# Fitting a minibinder to ribosomal protein bL9

Let's begin with an arginine. It sits in a loop of our target, large ribosomal subunit protein bL9 from Alphaproteobacteria, and hydrogen-bonds to the backbone of a 69-residue minibinder.

Here is the target: MEIILTSNIKKLGKIGDVVKVKGGYARNFLFPYNKAIRKTPENLKILEEQRKEIEEKELGVRKKAEEIIEKLKNIKIEFTKEADENGQLYGSIQPKEILMSIREKEIEINAENLIIRKQIRSIGNHEIEINPYHDLSTKFNISVNSIKKD

And our starting binder: SKEALRNKHMLRFVFLMQALMRHFAAIMKIIREGGGEERDELERQARKRFERKAAELEAKLEANLAAVQ

Co-folded model of the target and the binder:
């Protein structure tokens, strides 16, 4: 019988896979434990309805992410911090500070969207990466200025 | 019916989990390809977030299935 897996099962498949199994195995070890459902015309109809709804939602999320990337091109984020004589900060710019600065520009992003590959510890321009959705990412520059005289 | 509602919850879970897995794979690829001194910590944080979100989806499914009965 053909079934749709609703969990990952080692040596059988991953969640969402359609696999062929013996009926006894499905009835005794899969269906009672909510690990699969039978591939039937009724379940295929439900699958299509759910697929359409979820795909529409994902398209909406992707469009919002594309808007975020376009908005990021039009803003600049600057920090003014104390630095030593060598241009070194007394700490690092925390991801939370960056997040808050971007949100002040009315751009909605989450901490998980920030990819900071090297801690920001000096005066100057620094590049981070912002990934709002899936494979959509952009490089983003942050400027750090000194408040010290000279 | 109860069976149809149960199957609807299970299929919705499948699609949401598959979407979560694709997002996790995409972010892990970006982190690994870019490298940098924070790579290992970025990977750890991304995996932790994925595991938390996956557990939330599993808990929601369990609650939804219990409500059907």
């Amino acid at each position: 019988m053909e079934i749709i897996l609703t969990s990952n099962i080692k040596k059988l498949g991953k969640i969402g896979d359609v696999v062929k199994v013996k009926g006894g195995y499905a009835r005794n070890f899969l269906f009672p434990y909510n690990k699969a459902i039978r591939k039937t015309p009724e379940n295929l109809k439900i699958l299509e309805e759910q697929r359409k709804e979820i795909e529409e939602k994902e398209l909406g999320v992707r469009k919002k992410a594309e808007e975020i990337i376009e908005k990021l091109k039009n803003i600049k984020i600057e920090f003014t911090k104390e630095a030593d004589e060598n241009g070194q900060l007394y700490g690092s710019i925390q991801p939370k500070e960056i997040l808050m600065s971007i949100r002040e520009k009315e751009i909605e992003i989450n901490a998980e969207n920030l990819i900071i590959r090297k801690q920001i510890r000096s005066i100057g321009n620094h590049e981070i990466e912002i990934n709002p959705y899936h494979d959509l990412s952009t490089k983003f520059n942050i400027s750090v200025n000194s408040i010290k005289k000279d | 019916s109860k069976e149809a509602l149960r199957n609807k919850h299970m299929l919705r879970f499948v699609f949401l989990m598959q979407a979560l897995m694709r997002h996790f794979a995409a972010i892990m690829k970006i982190i690994r390809e870019g490298g940098g001194e924070e790579r290992d910590e970025l990977e750890r944080q991304a995996r932790k977030r994925f595991e938390r979100k996956a557990a939330e989806l599993e808990a929601k499914l369990e609650a939804n299935l219990a409500a059907v009965q």

That arginine, target R117, meets the binder around the loop joining its two helices. The first helix makes most of the remaining contacts. Every structure and effect on binding here is a computational judgment, not a measurement. Each variant is built on and compared with the baseline, our best design so far, and its mutations carry forward only when I say so.

## 1. R6L and G36W

R6L with G36W makes for a far worse predicted binder. In the first helix, leucine loses arginine's hydrogen bond to target N34. In the loop, tryptophan lies against target I115 and R117, while binder I31 loses its backbone bond to R117. Either mutation could be responsible.

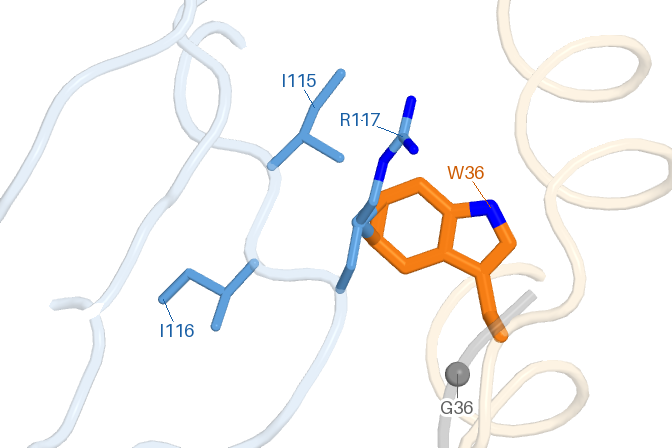
G36W beside target I115, I116 and R117, with the old residue gray, the new orange and the target blue. These views use one predicted model apiece and draw its polar contacts as dashes; a bond that most other predictions lack is treated as absent in the text.

## 2. K8G and R12S

Our calculations indicate that K8G with R12S is roughly neutral toward complex formation. These first-helix positions give up packing against target I46 and Q50 and a salt bridge to target E53, though both form backbone hydrogen bonds with Q50. Their long side chains appear dispensable.

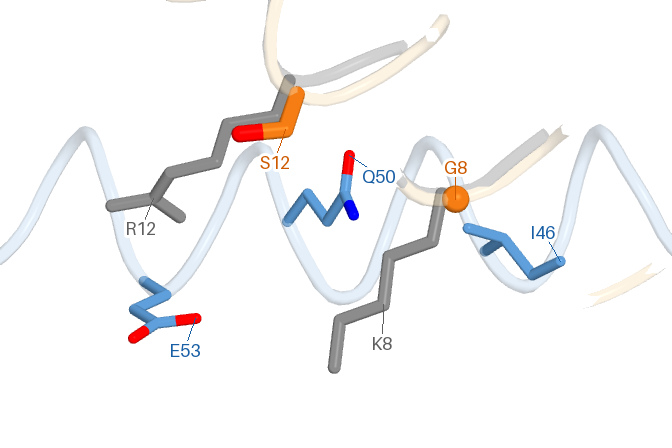
R12S and K8G near target I46, Q50 and E53.

## 3. M10N

M10N is expected to leave the complex about as stable. Asparagine keeps methionine's contacts with target T6 and I37 and hydrogen-bonds to target N34, perhaps offsetting the bond lost between binder Q18 and target I15.

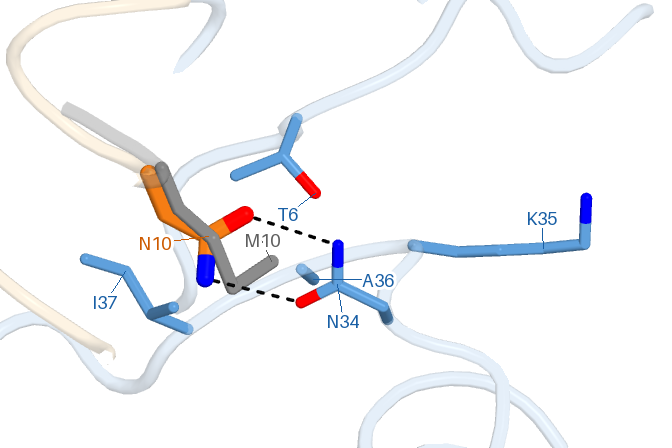
M10N among target T6, N34 and I37.

## 4. K8T and E37Y

K8T with E37Y is predicted to preserve affinity. Threonine only grazes target I46 and Q50. In the loop, tyrosine drops the contact with target K118 but keeps the backbone bond to target R117, which may matter more.

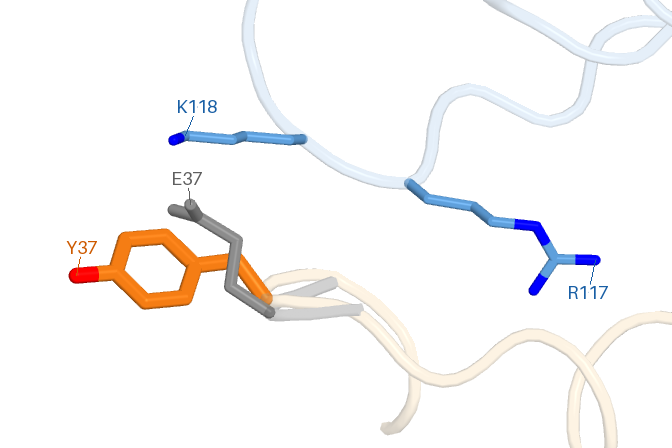
E37Y beside target R117 and K118.

## 5. F13D and E37A

For F13D with E37A, modelled affinity falls. Aspartate loses phenylalanine's packing against target I15, and alanine loses target K118. Since the previous variant tolerated that second loss, a charge beside the hydrophobic isoleucine is the likelier cause.

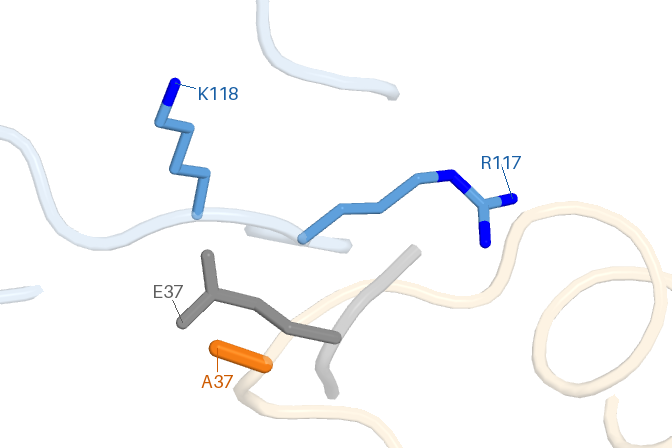
E37A beside target R117 and K118.

## 6. K8W and F15W

With K8W and F15W, the binder is expected to bind about as tightly. Binder W8 still touches target I46. Binder W15 keeps phenylalanine's partners, target L47, R51 and I54, adding Q50 and a hydrogen bond to L47's backbone. Extra contact brings no evident gain.

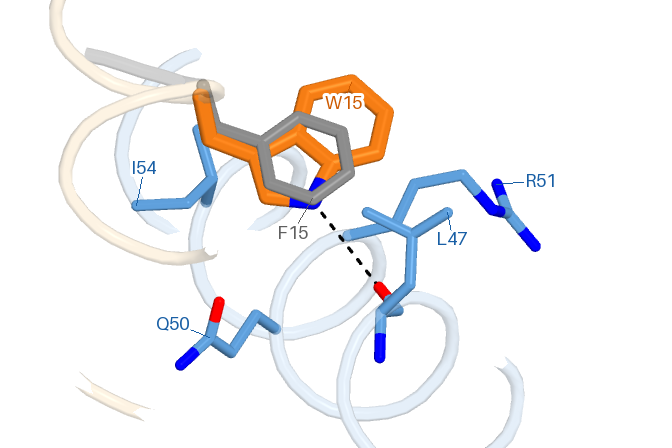
F15W among target L47, Q50, R51 and I54.

## 7. F13L and K53N

F13L with K53N makes for an essentially unchanged binder in the prediction. Leucine preserves the hydrophobic contact with target I15. In the second helix, asparagine gives up a salt bridge to target E112, apparently an affordable loss.

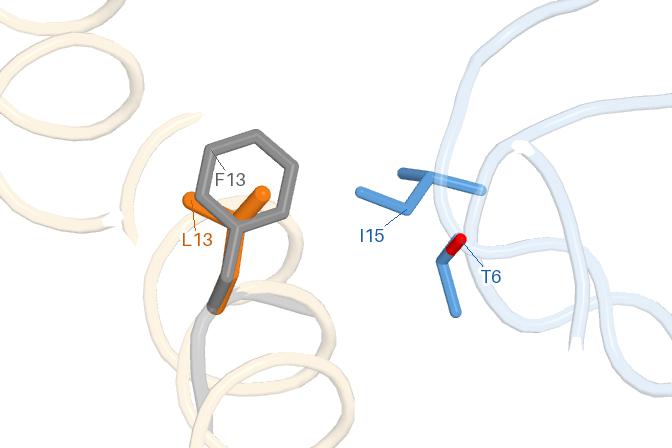
F13L near target T6 and I15.

## 8. R6Y and R22N

The calculations find R6Y with R22N about neutral for binding. Tyrosine hydrogen-bonds to target N34 as arginine did, which the earlier leucine could not. Binder position 22 only brushes target H134 either way.

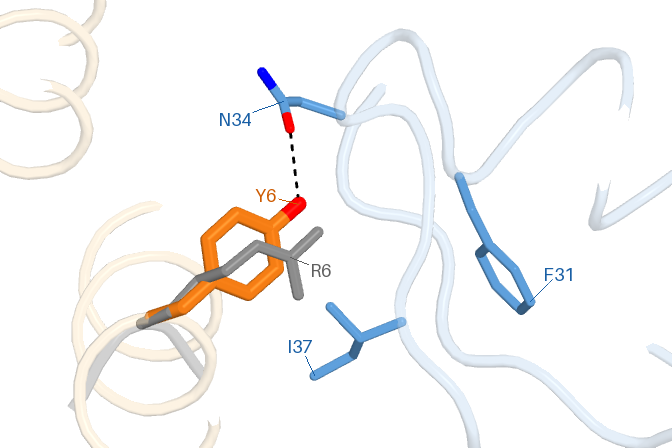
R6Y beside target F31, N34 and I37.

## 9. N7Q and E38D

N7Q with E38D is expected to weaken the complex. Glutamine loses asparagine's packing against target I37 and N43, along with the hydrogen bond to N43. Aspartate keeps the backbone bond to target R117 but no longer rests against it. Both preserve chemistry, so length seems to matter at one position or both.

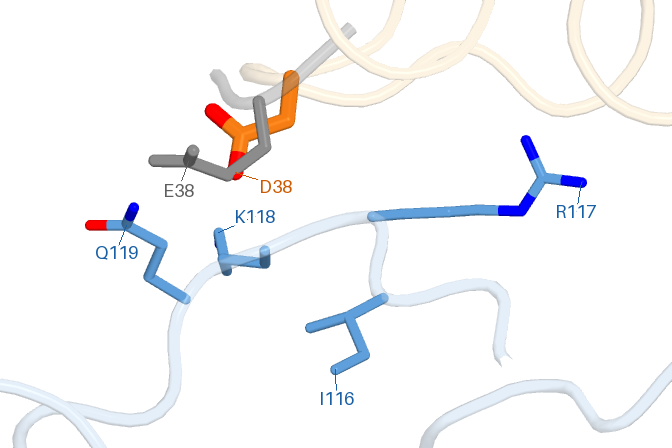
E38D alongside target I116, R117, K118 and Q119.

## 10. R49K and K53E

R49K with K53E is predicted to maintain the baseline's affinity. Binder K49 retains the salt bridge to target E112, while binder position 53 loses its own. A positive charge at 49 may suffice.

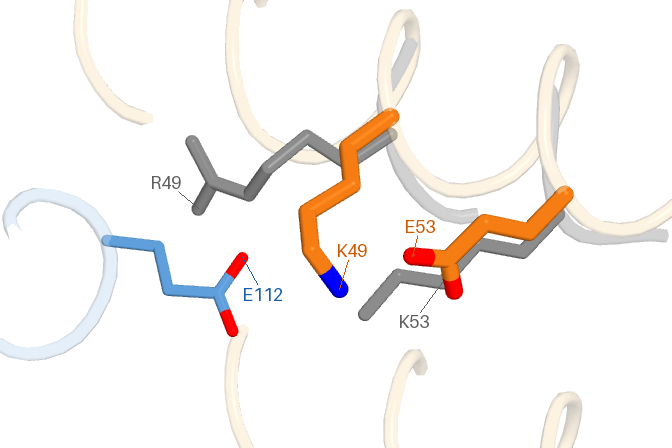
R49K and K53E near target E112.

## 11. H9Y and A26Y

For H9Y with A26Y, computed affinity holds steady. Binder position 9 still makes no lasting contact. Binder Y26 keeps alanine's contact with target H134, reaches target D135 and hydrogen-bonds to target S137, without apparent benefit.

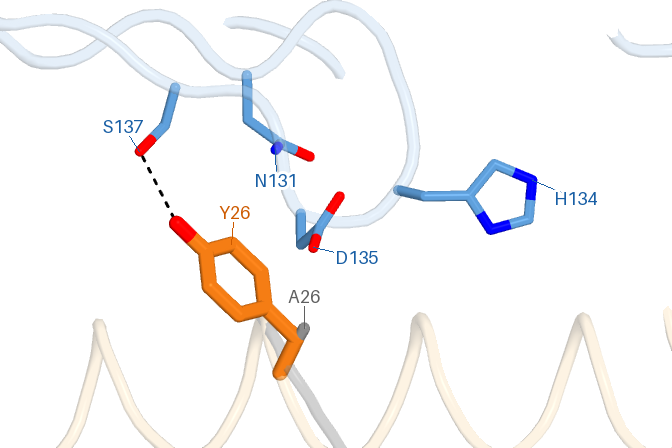
A26Y among target N131, H134, D135 and S137.

## 12. M17L

With M17L, the binder is expected to bind more tightly, and this becomes our baseline. Leucine touches target I15 less than methionine did, so the contacts don't explain the gain. Perhaps leucine steadies the first helix.

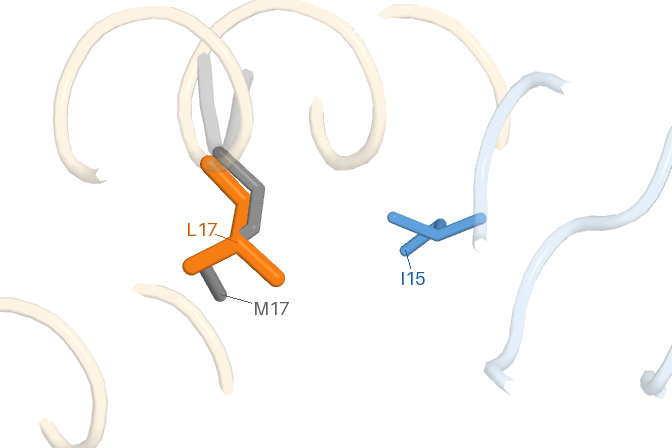
M17L beside target I15.

## 13. L11I and V14M

L11I with V14M makes for a better predicted binder, and both join the baseline. Isoleucine keeps target I37, I46 and L47 and adds Q50. Methionine keeps target I15 and trades T6 for G16. These first-helix side chains may fit the largely hydrophobic surface better, though we cannot separate their contributions.

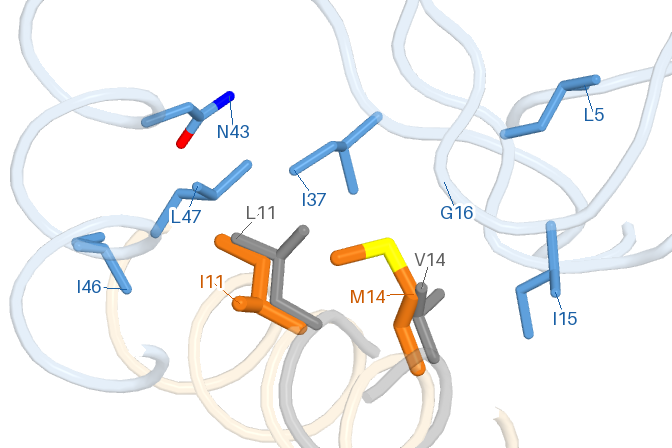
L11I and V14M among target I15, G16, I37, I46 and L47.

## 14. F15E

Our calculations indicate that F15E strongly disfavors complex formation. Phenylalanine lay against target L47, Q50, R51 and I54; with glutamate, the binder cannot be placed reliably at all. Burying a charge against leucine and isoleucine is probably too costly.

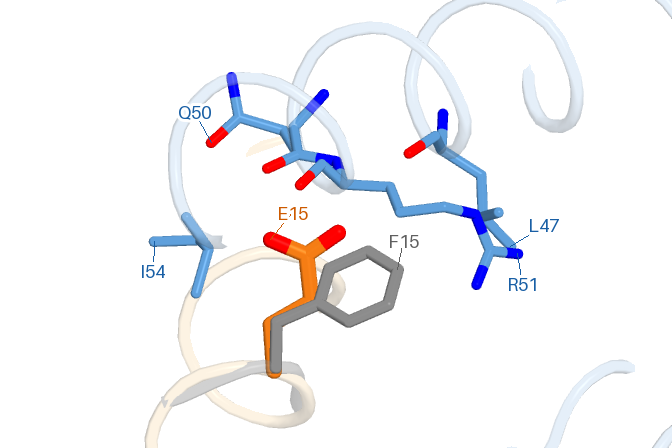
F15E laid onto the earlier design's pose, beside target L47, Q50, R51 and I54.

## 15. M10T and M21S

M10T with M21S is expected to leave binding much the same. Threonine keeps target T6 but loses N34, A36 and I37, while serine lets go of target I15. New packing by binder M14 and A19 may compensate.

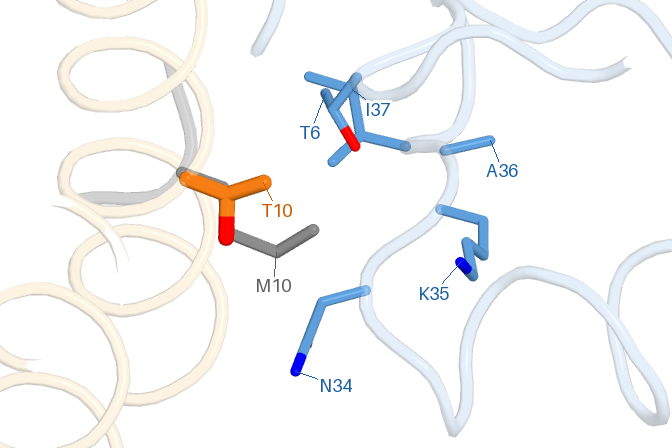
M10T near target T6, N34, A36 and I37.

## 16. H23L and G36Q

H23L with G36Q is predicted to reduce affinity sharply. Leucine keeps target H134 but loses histidine's hydrogen bond to target E58 and its packing against target Y133. Glutamine leans on target R117, and binder E37 loses its backbone bond there. As in the first variant, replacing glycine may distort the loop, but neither variant isolates that effect.

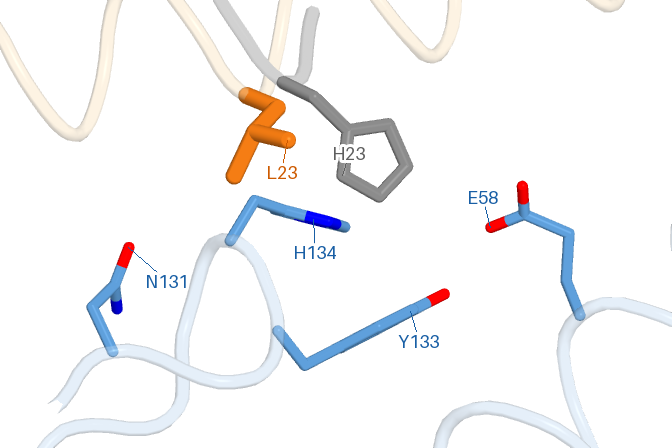
H23L among target E58, N131, Y133 and H134.

## 17. E38L

For E38L, predicted affinity is retained. Leucine keeps the backbone bond to target R117 and the packing against target R117 and Q119, adding K118. This loop position apparently needs no charge.

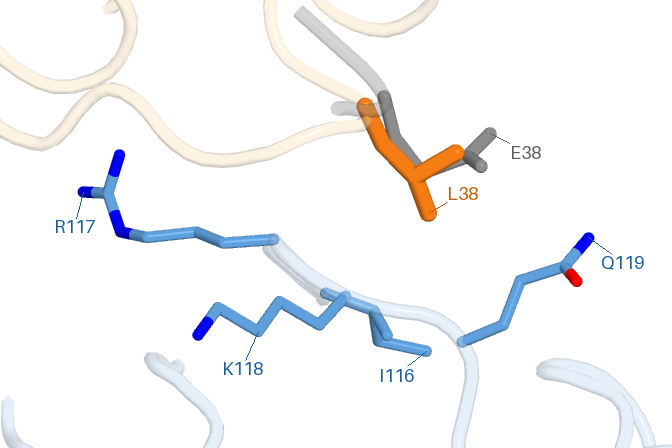
E38L alongside target I116, R117, K118 and Q119.

## 18. F15L and A19L

With F15L and A19L, we expect tighter binding, and both carry forward. Binder L15 covers target L47, Q50, R51 and I54, as phenylalanine did. One helical turn along, binder L19 rests against target E58, which alanine scarcely reached. That longer hydrophobic face may explain the gain, but the credit belongs to the pair.

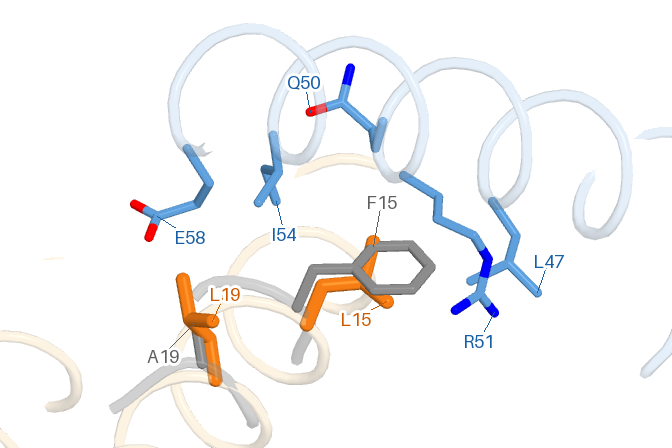
F15L and A19L against target L47, Q50, R51, I54 and E58.

## What the target wants

Our best design combines L11I, V14M, F15L, M17L and A19L. Its interface is confidently modelled, and it is predicted to bind far better than the start.

Here is its sequence: SKEALRNKHMIRFMLLLQLLMRHFAAIMKIIREGGGEERDELERQARKRFERKAAELEAKLEANLAAVQ

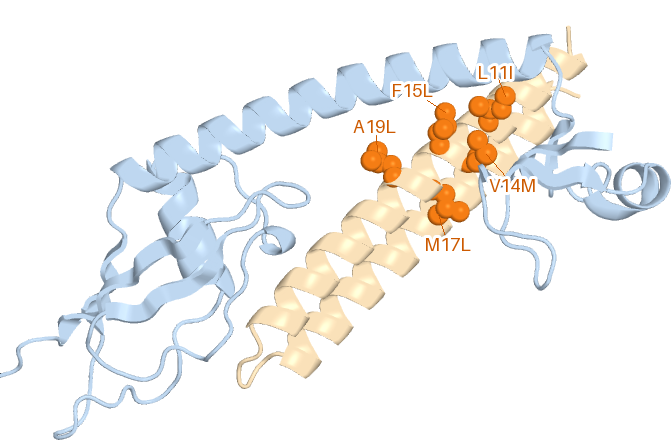
The final complex, with the target pale blue, the binder pale orange and side chains differing from the start as orange spheres.

The predictions favor a hydrophobic face on the binder's first helix: isoleucine at 11, methionine at 14 and leucines at 15, 17 and 19, facing target I15, I37 and the helix from I46 to E58. Around it, they favor keeping a hydrogen-bonding side chain at binder position 6, asparagine at 7, a hydrophobic residue at 13 and histidine at 23, although that evidence comes from paired mutations.

In the binder's loop, they favor glycine at 36 and backbone bonds from 37 and 38 to target R117. Binder positions 8, 10, 12, 21 and 53 look forgiving. Above all, the predictions favor avoiding negative charge at binder position 15, and probably 13, along with bulk that disturbs the loop's hold on the target's arginine.